Stepwise substitutions in a minibinder against a Gemmatimonas BsuPI domain protein

The starting design is a 77-residue minibinder that lays its first strand alongside a strand of the target, an intracellular proteinase inhibitor BsuPI domain-containing protein from Gemmatimonas. All structures and binding outcomes here come from computation rather than experiment.

Target sequence: MTTIAKLFPLIALGFAACRSATEVSSPLDISLWLSATSAAQPATIDVEVTVVNRDSRVVQTADPRSYACFPPYHVSDAFGRTVELPGRICAAIAFAPIQLAPGARVVIRDRWALDASDRDRGSLPVDAGQYRVRARVFGAEQERVSAPITVTVRR

Starting design: QKKHPPFYLAVGVKGLLEKQGEVQTATVKYAGETYTVDYYAKKGILTIKVYDEDGDLISESKIKISEDDEYVVVTVN

Computed backbone of the complex, before any changes:
């Protein structure tokens, strides 16, 4: 009797087809470049985020160059806790939509001074250790991120 | 009929759940017009209301958020 076997293959295939409808691949390729992956404090790392339309169609998205106070990157410590970047205070901001032709790219340049927000001093150097840095940009309905780069901060 | 150009709106939500539904108000400018944004979070749901210069509601969004969220982006059409 193969009743379970007939149901399992058919149900599994239907399930995979249904789940494929909920998996939307991004046409935008997000990449991160850092000027260094190891630095002794004090130092400043240059951050470059590149957004490329890899699709053959025009893609409309938020213009990441319109950021006033949203950093195009995110930093977390070795425990996965967010490092709050100094001076990046936003209540709300409007972004212009842009249309990216196939193969078009946008480059955003920023910096990280190996520091974090501090309630009393405005900012303080982060502790020595390893940090993960990712590009982070906004799309229409969701945040888009790059793979992380590990940065080793030394004294 | 009044129309506005479409735009994206980013709203900072860090710490907002702790305010237990207290309405926050921001002003944004886009394409020569000033918009008022009222937003609050209650029971994990963020409500964002956008008003034009005449005080008319032009957009309302409801989005689930968590304590780990720092920003939400919505489209204002």
């Amino acid at each position: 009797m193969t009743t379970i076997a007939k149901l399992f293959p058919l149900i599994a295939l239907g399930f995979a087809a249904c789940r494929s409808a909920t998996e939307v691949s991004s046409p935008l390729d997000i990449s991160l470049w850092l000027s260094a992956t190891s630095a002794a404090q004090p130092a400043t790392i240059d951050v470059e985020v590149t957004v490329v339309n890899r699709d053959s169609r025009v893609v409309q998205t938020a213009d990441p160059r319109s950021y006033a106070c949203f950093p195009p990157y995110h930093v977390s410590d070795a425990f996965g806790r967010t490092v709050e970047l100094p001076g990046r205070i936003c209540a709300a901001i409007a972004f212009a939509p842009i249309q990216l032709a196939p193969g078009a790219r946008v480059v955003i340049r920023d910096r990280w001074a190996l520091d974090a927000s501090d309630r009393d001093r405005g900012s303080l150097p982060v502790d020595a250790g390893q940090y993960r840095v990712r590009a982070r940009v906004f799309g229409a309905e969701q945040e888009r991120v790059s793979a992380p780069i590990t940065v080793t901060v030394r004294r | 009929q009044k129309k506005h150009p479409p735009f994206y709106l980013a709203v900072g939500v860090k710490g907002l759940l702790e305010k237990q539904g207290e309405v926050q108000t921001a002003t944004v400018k886009y394409a020569g017009e000033t918009y008022t944004v009222d937003y609050y979070a209650k029971k994990g749901i963020l409500t964002i209301k956008v008003y034009d210069e005449d005080g008319d509601l032009i957009s309302e969004s409801k989005i689930k958020i968590s304590e780990d969220d720092e920003y939400v982006v919505v489209t204002v059409n």

Backbone hydrogen bonds join binder Tyr8, Ala10 and Gly12 to target Phe95, Ile93 and Ala91, respectively. From the binder's second strand, Val28 and Tyr30 cover the target stretch from Ala92 to Ala96. From its sixth, Tyr71 and Val73 rest on target Phe138, while binder Glu70 forms a salt bridge with target Arg136. Each step modifies the current lead, initially this design, and is compared with it.

Step 1. The binder takes phenylalanine in place of Leu9, which grazes target Ala92 to Ala94, and tryptophan in place of Tyr30, which rests on target Ala94 and Ala96. The pair is predicted to weaken the interaction and is dropped. Phe9 sits more firmly on the strand, but Trp30 trades target Ala94 for Pro97, and binder Val28 loses target Ala92 and Ile93. The larger rings may crowd their neighbors.

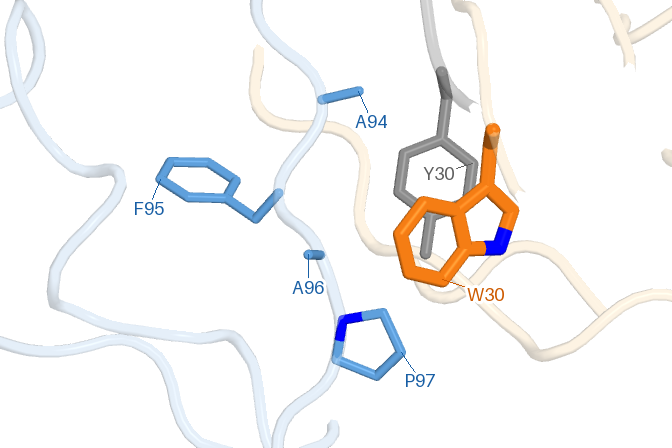
Tryptophan in place of binder Tyr30 near target Ala94 to Pro97, with the old side chain gray, the new one orange and target residues blue. In every panel, a dashed line is a polar contact in that particular model; the text follows the consensus of the predictions, so the two can differ.

Step 2. Leucine goes in place of Phe7, which touches target Ala94, and arginine in place of Tyr8, whose ring lies against target Thr61, Ala62, Pro97 and Ala140. For this binder, the changes hinder predicted binding and are not kept. Leu7 retains its contact, but Arg8 holds only target Phe95, and the binder shifts. A flexible, charged chain may suit this largely nonpolar patch poorly, although neither substitution is tested alone.

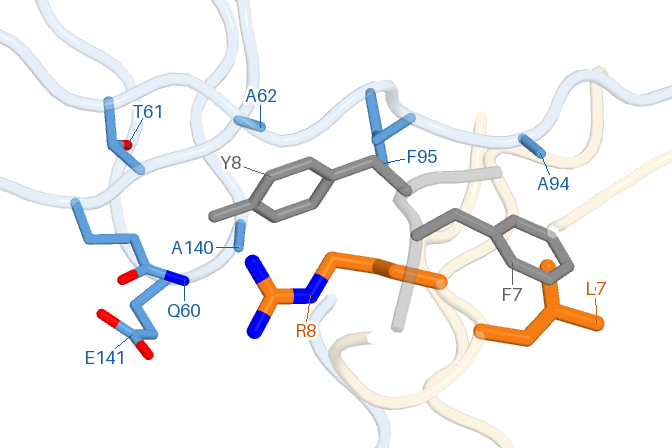
Leucine in place of binder Phe7 and arginine in place of Tyr8, with target Gln60 to Ala62, Ala94 and Phe95.

Step 3. Alanine goes in place of Val28, which covers target Ala92, Ile93 and Ala94. The computed effect on binding is neutral, and the current lead stands. Ala28 keeps only target Ile93, while binder Ala26 settles against target Ala91, perhaps offsetting the loss.

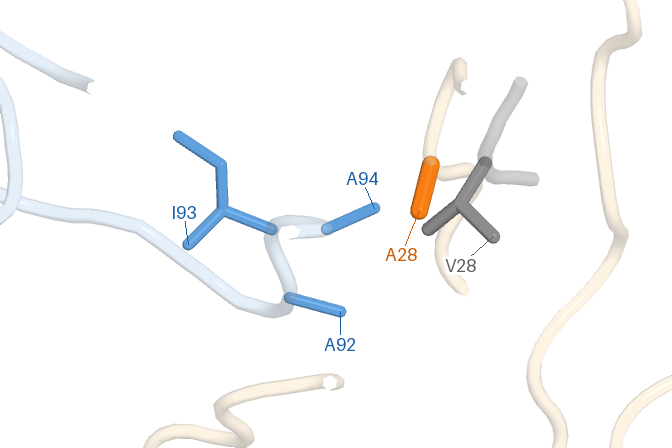
Alanine in place of binder Val28, beside target Ala92, Ile93 and Ala94.

Step 4. The binder takes lysine in place of Gln20 and serine in place of Glu67, both loop positions without lasting target contact. Against the current lead, computed binding is flat, so neither is adopted. The new residues also stay clear of the target. A salt bridge appears between binder Lys14 and target Glu84, with no evident benefit.

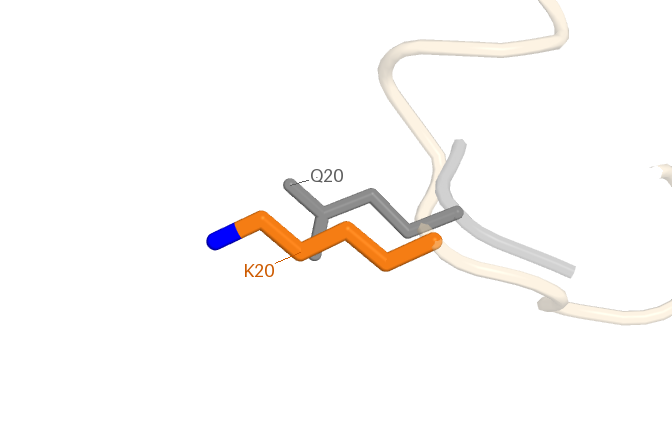
Lysine in place of binder Gln20, with no target residue near enough to show.

Step 5. Lysine goes in place of Glu22, another loop residue off the interface. This variant is expected to bind about as tightly as the current lead and is set aside. Lys22 finds no partner, which probably explains why reversing the charge matters little.

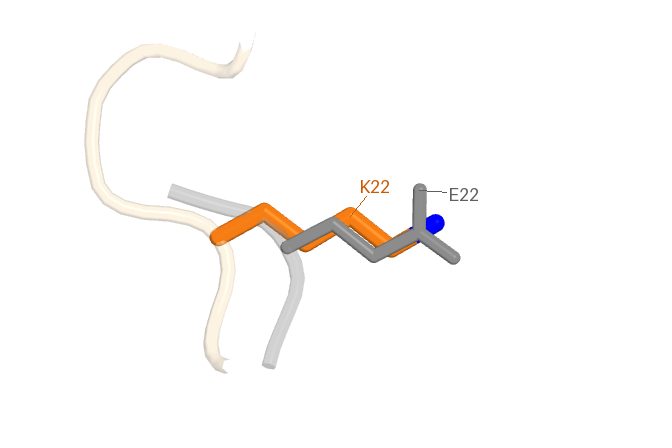
Lysine in place of binder Glu22, with no target residue in range.

Step 6. Arginine goes in place of Gly12, which holds target Ala91 through a backbone hydrogen bond alone. The substitution strengthens the predicted interaction, and the variant becomes the current lead. Arg12 preserves that bond, lays its chain against target Ile89 and Ala91, and forms a salt bridge with target Glu84. Binder Lys14 also pairs with that glutamate, and binder Glu70 hydrogen-bonds to target Thr82. Arginine plausibly suits a site that offers nonpolar surface on the way to an acidic group.

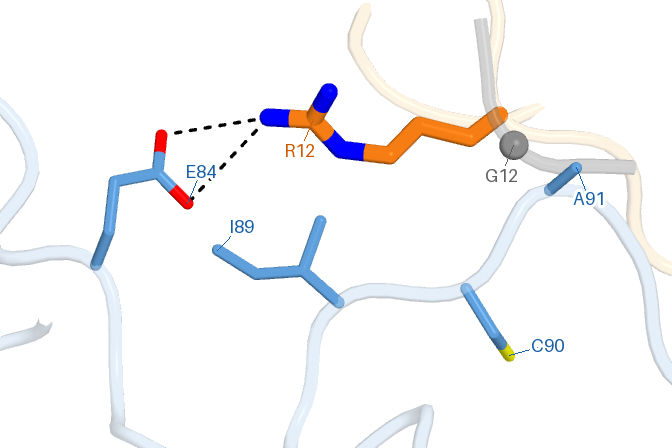
Arginine in place of binder Gly12, with target Glu84 and Ile89 to Ala91.

Step 7. The binder takes histidine in place of Phe7, which rests on target Ala94, and valine in place of Ala26, which brushes target Ala91 and Ala92. Together they hinder modelled binding and are dropped. His7 leaves Ala94 for target Pro97 and a hydrogen bond to target Gln60, while Val26 meets target Ala91. Losing the phenyl ring's cover may cost more than these contacts return, but the substitutions cannot be separated.

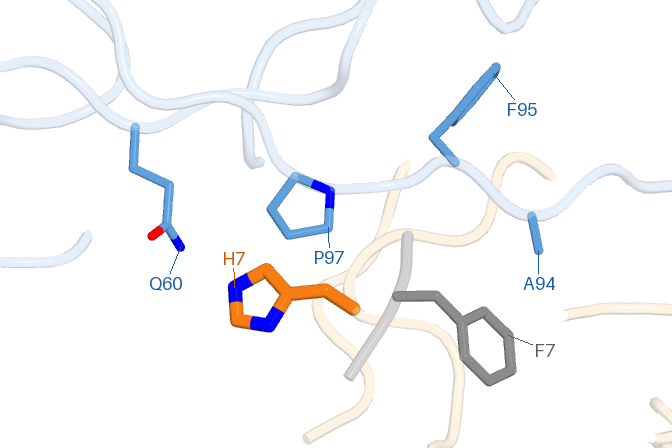
Histidine in place of binder Phe7, with target Gln60, Ala94, Phe95 and Pro97.

Step 8. Isoleucine goes in place of Leu9, lightly touching target Ala92 and Ile93, and methionine in place of Tyr30, lying on target Ala94 and Ala96. The predicted effect on binding is neutral, and the current lead is unchanged. Ile9 meets target Ala94, and Met30 spans target Ala94 to Ala96. A flexible hydrophobic chain apparently covers this stretch about as well as tyrosine does.

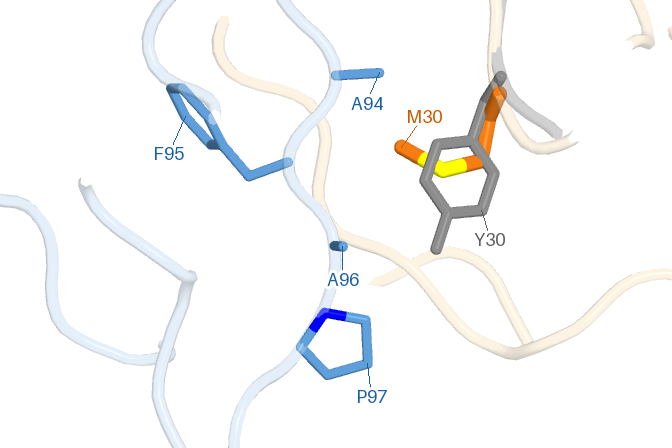
Methionine in place of binder Tyr30, along target Ala94 to Pro97.

Step 9. Tryptophan goes in place of Val28, which covers target Ala92 to Ala94, and glutamate in place of Lys29, which skims target Ala94. The computed outcome is strongly negative for binding, and both are discarded. Trp28 touches only Ala94, Glu29 makes no lasting contact, and the binder moves. Binder Tyr30 loses target Ala94, Glu70 loses target Thr82, and Tyr71 loses target Phe138. The indole may be too bulky here, though the charge reversal could contribute.

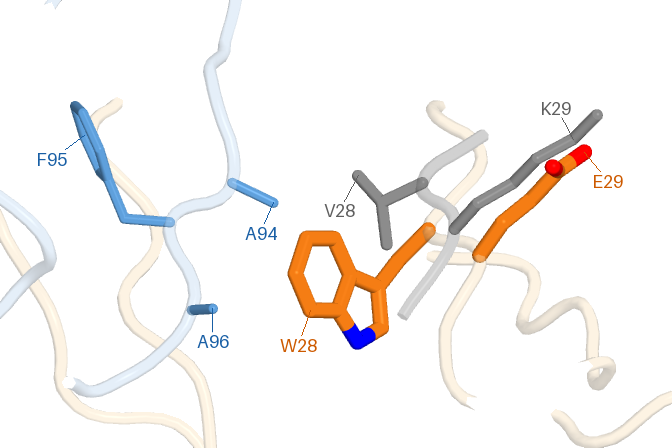
Tryptophan in place of binder Val28 and glutamate in place of Lys29 near target Ala94 to Ala96, with the old binder overlaid on the new pose.

Step 10. Alanine goes in place of Val11, a first-strand residue in only slight contact with target Ala91 and Ala92. This variant is predicted to bind far less tightly than the current lead and is dropped. Ala11 sits against target Ala92, but the binder repositions: its Arg12 loses target Glu84 and Ile89, and its Phe7 loses target Ala94. Valine favors strand geometry more than alanine does, so its role may be to brace the pairing strand.

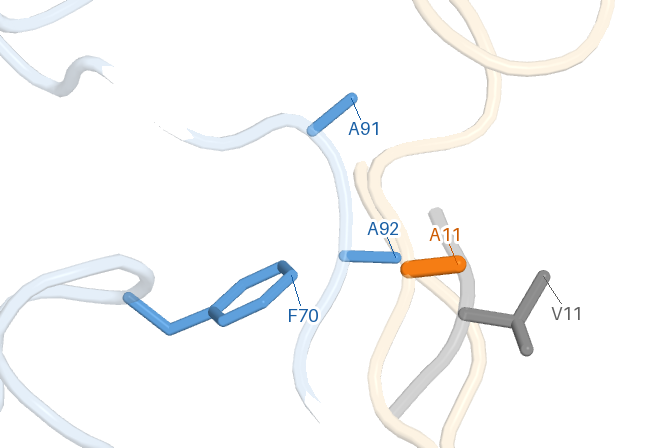
Alanine in place of binder Val11, with target Phe70, Ala91 and Ala92.

Step 11. The binder takes lysine in place of Pro5, in a loop, and phenylalanine in place of Thr75, on the sixth strand; neither original residue holds the target. The pair strengthens the modelled interaction, and both pass into the current lead. Lys5 stays clear, and Phe75 only brushes target Gln60 and Pro97. These faint contacts do not explain the gain, and neither substitution can be credited alone.

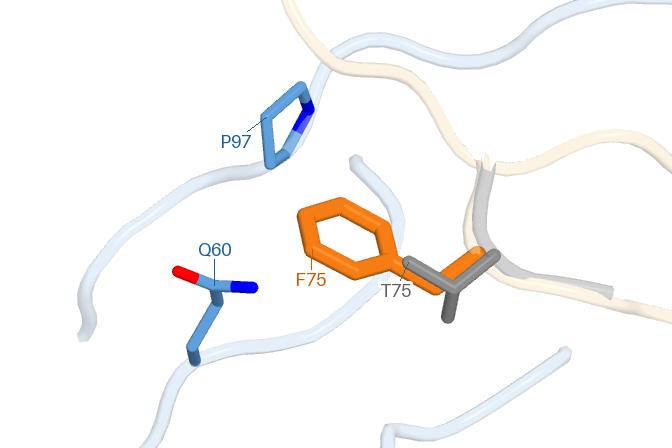
Phenylalanine in place of binder Thr75, near target Gln60 and Pro97.

Step 12. Leucine goes in place of Tyr8, which now hydrogen-bonds to target Gln60 and lies against target Thr61, Ala62 and Pro97. Arginine goes in place of Ala10, which touches target Phe70 and Phe95. The combination severely hinders predicted binding and is not kept. The backbone bonds survive, but Leu8 gives up Gln60 and Thr61, and Arg10 lies among target Phe70, Ile93, Phe95 and Phe138. The lost tyrosine, a charge in hydrophobic surroundings, or both may be responsible.

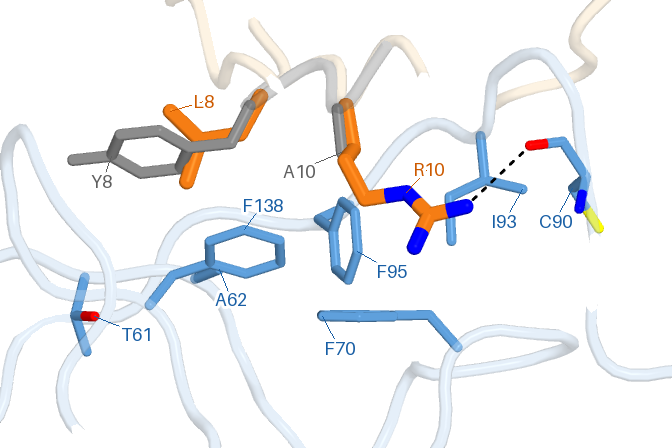
Leucine in place of binder Tyr8 and arginine in place of Ala10, with target Thr61, Ala62, Phe70, Ile93, Phe95 and Phe138.

Step 13. Isoleucine goes in place of Val37, a third-strand residue without sustained target contact. The expected effect on binding is neutral, and valine stays. Ile37 also misses the target, so the extra carbon probably has little to act on.

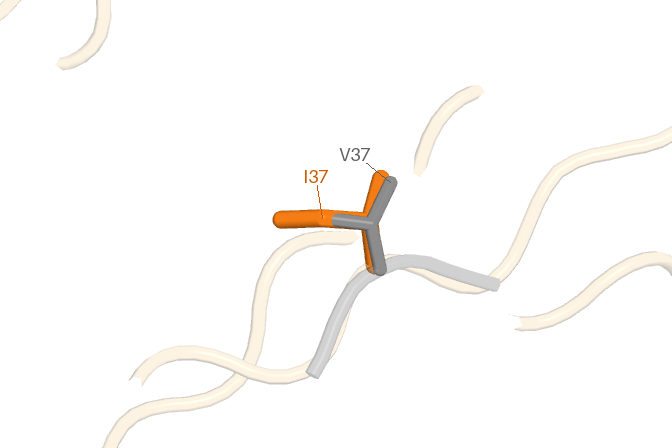
Isoleucine in place of binder Val37, with no target residue close enough to draw.

Step 14. Arginine goes in place of Tyr8, which engages target Gln60 to Ala62 and Pro97, and aspartate in place of Glu70, which bonds to target Thr82 and Arg136 but lies near the like-charged target Glu84. Computed binding falls steeply against the current lead, which stands. Arg8 hydrogen-bonds to the backbone of target Ala140 but loses Gln60, Thr61 and Pro97. The shorter Asp70 keeps only the Arg136 salt bridge. As in steps 2 and 12, removing tyrosine accompanies a predicted loss, which suggests its ring matters, though a second substitution is always present.

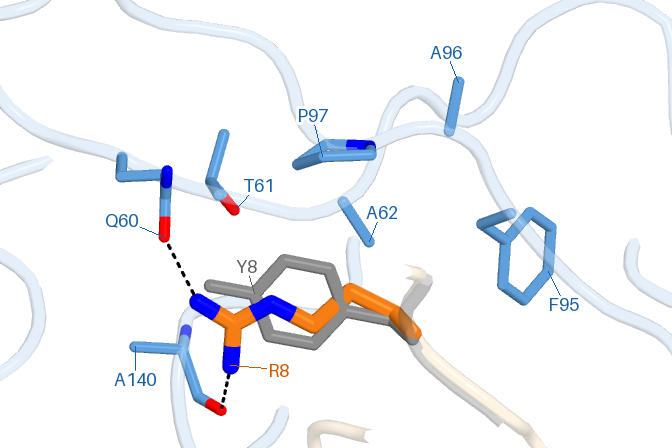
Arginine in place of binder Tyr8, with target Gln60 to Ala62, Phe95 to Pro97 and Ala140.

Step 15. Tyrosine goes in place of Ala26, which grazes target Ala91 and Ala92. The variant is predicted to bind about as tightly as the current lead and is not adopted. Tyr26 rests on both alanines, while binder Ala10 loses target Phe70. There seems to be room for a ring but little net reward.

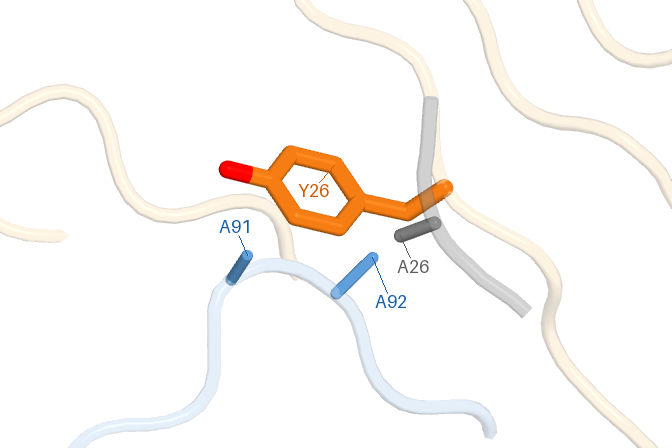
Tyrosine in place of binder Ala26, beside target Ala91 and Ala92.

Step 16. Tyrosine goes in place of Phe7, which lies on target Ala94. The substitution leaves the predicted interaction essentially unchanged, and phenylalanine remains. Tyr7 keeps the same contact, probably because the shared ring does the work and the hydroxyl finds no partner.

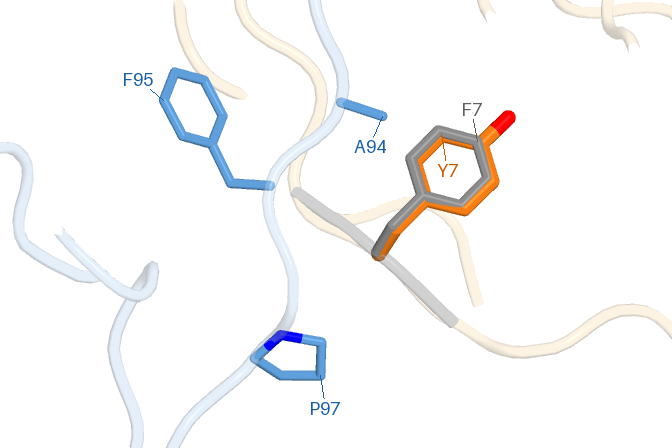
Tyrosine in place of binder Phe7, with target Ala94, Phe95 and Pro97.

Step 17. Glutamine goes in place of Tyr71, which lies against target Phe70, Arg136 and Phe138. For this binder, the change greatly helps predicted binding and is kept. Gln71 retains those contacts and adds hydrogen bonds to target Arg136 and Glu143. Binder Ala10 also reaches target Phe138, and binder Arg12 meets target Phe70. An amide can both accept and donate hydrogen bonds, which likely suits these oppositely charged partners, and its smaller size may allow a closer fit.

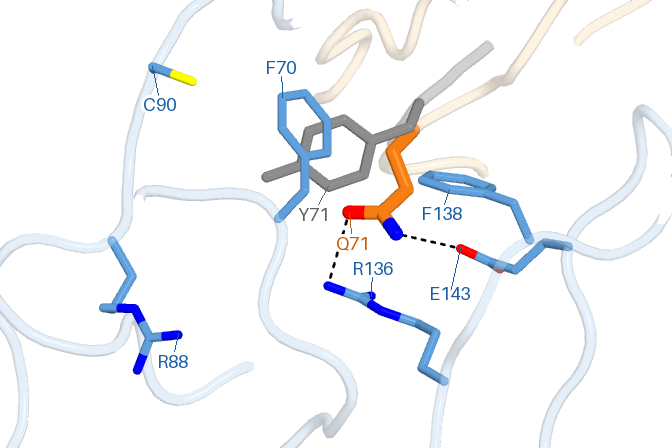
Glutamine in place of binder Tyr71, with target Phe70, Arg136, Phe138 and Glu143.

The best design overall carries Lys5, Arg12, Gln71 and Phe75, from steps 6, 11 and 17. It is predicted to bind far better than the starting design, and its interface is modelled with confidence. Its Phe75 now rests on target Pro97 and Glu141.

Final design: QKKHKPFYLAVRVKGLLEKQGEVQTATVKYAGETYTVDYYAKKGILTIKVYDEDGDLISESKIKISEDDEQVVVFVN

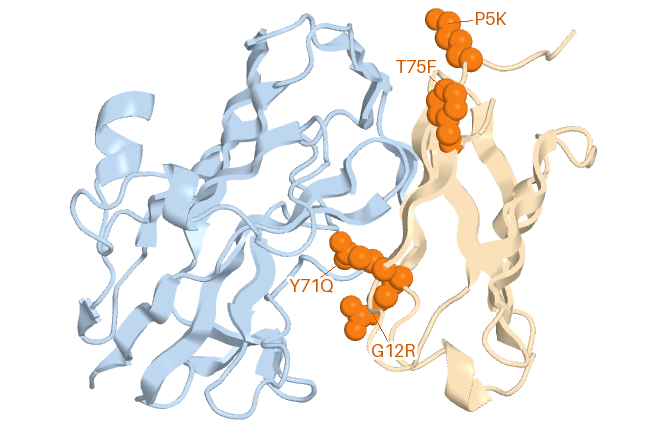
The final complex, with the target pale blue, the binder pale orange and side chains that differ from the start as orange spheres.

The predictions favor a binder whose residues 8, 10 and 12 pair through the backbone with target Ala91 to Phe95, with valine retained at 11. Along that strand, they favor phenylalanine or tyrosine at 7, tyrosine at 8 against target Gln60 to Ala62 and Pro97, and alanine at 10 among the target's phenylalanines. Hydrophobic side chains at binder positions 28 (valine or alanine) and 30 (tyrosine or methionine) cover the same target strand.

The clearest predicted gains come from matching the target's charged residues: arginine at 12 for Glu84, and glutamine at 71 for Arg136 and Glu143. Binder Glu70 also engages target Arg136, Val73 covers target Phe138, and Lys5 and Phe75 are supported only as a pair. The predictions argue against alanine at 11 and, less certainly because these were tested in pairs, against replacing Tyr8, putting arginine at 10, or putting tryptophan at 28 or 30.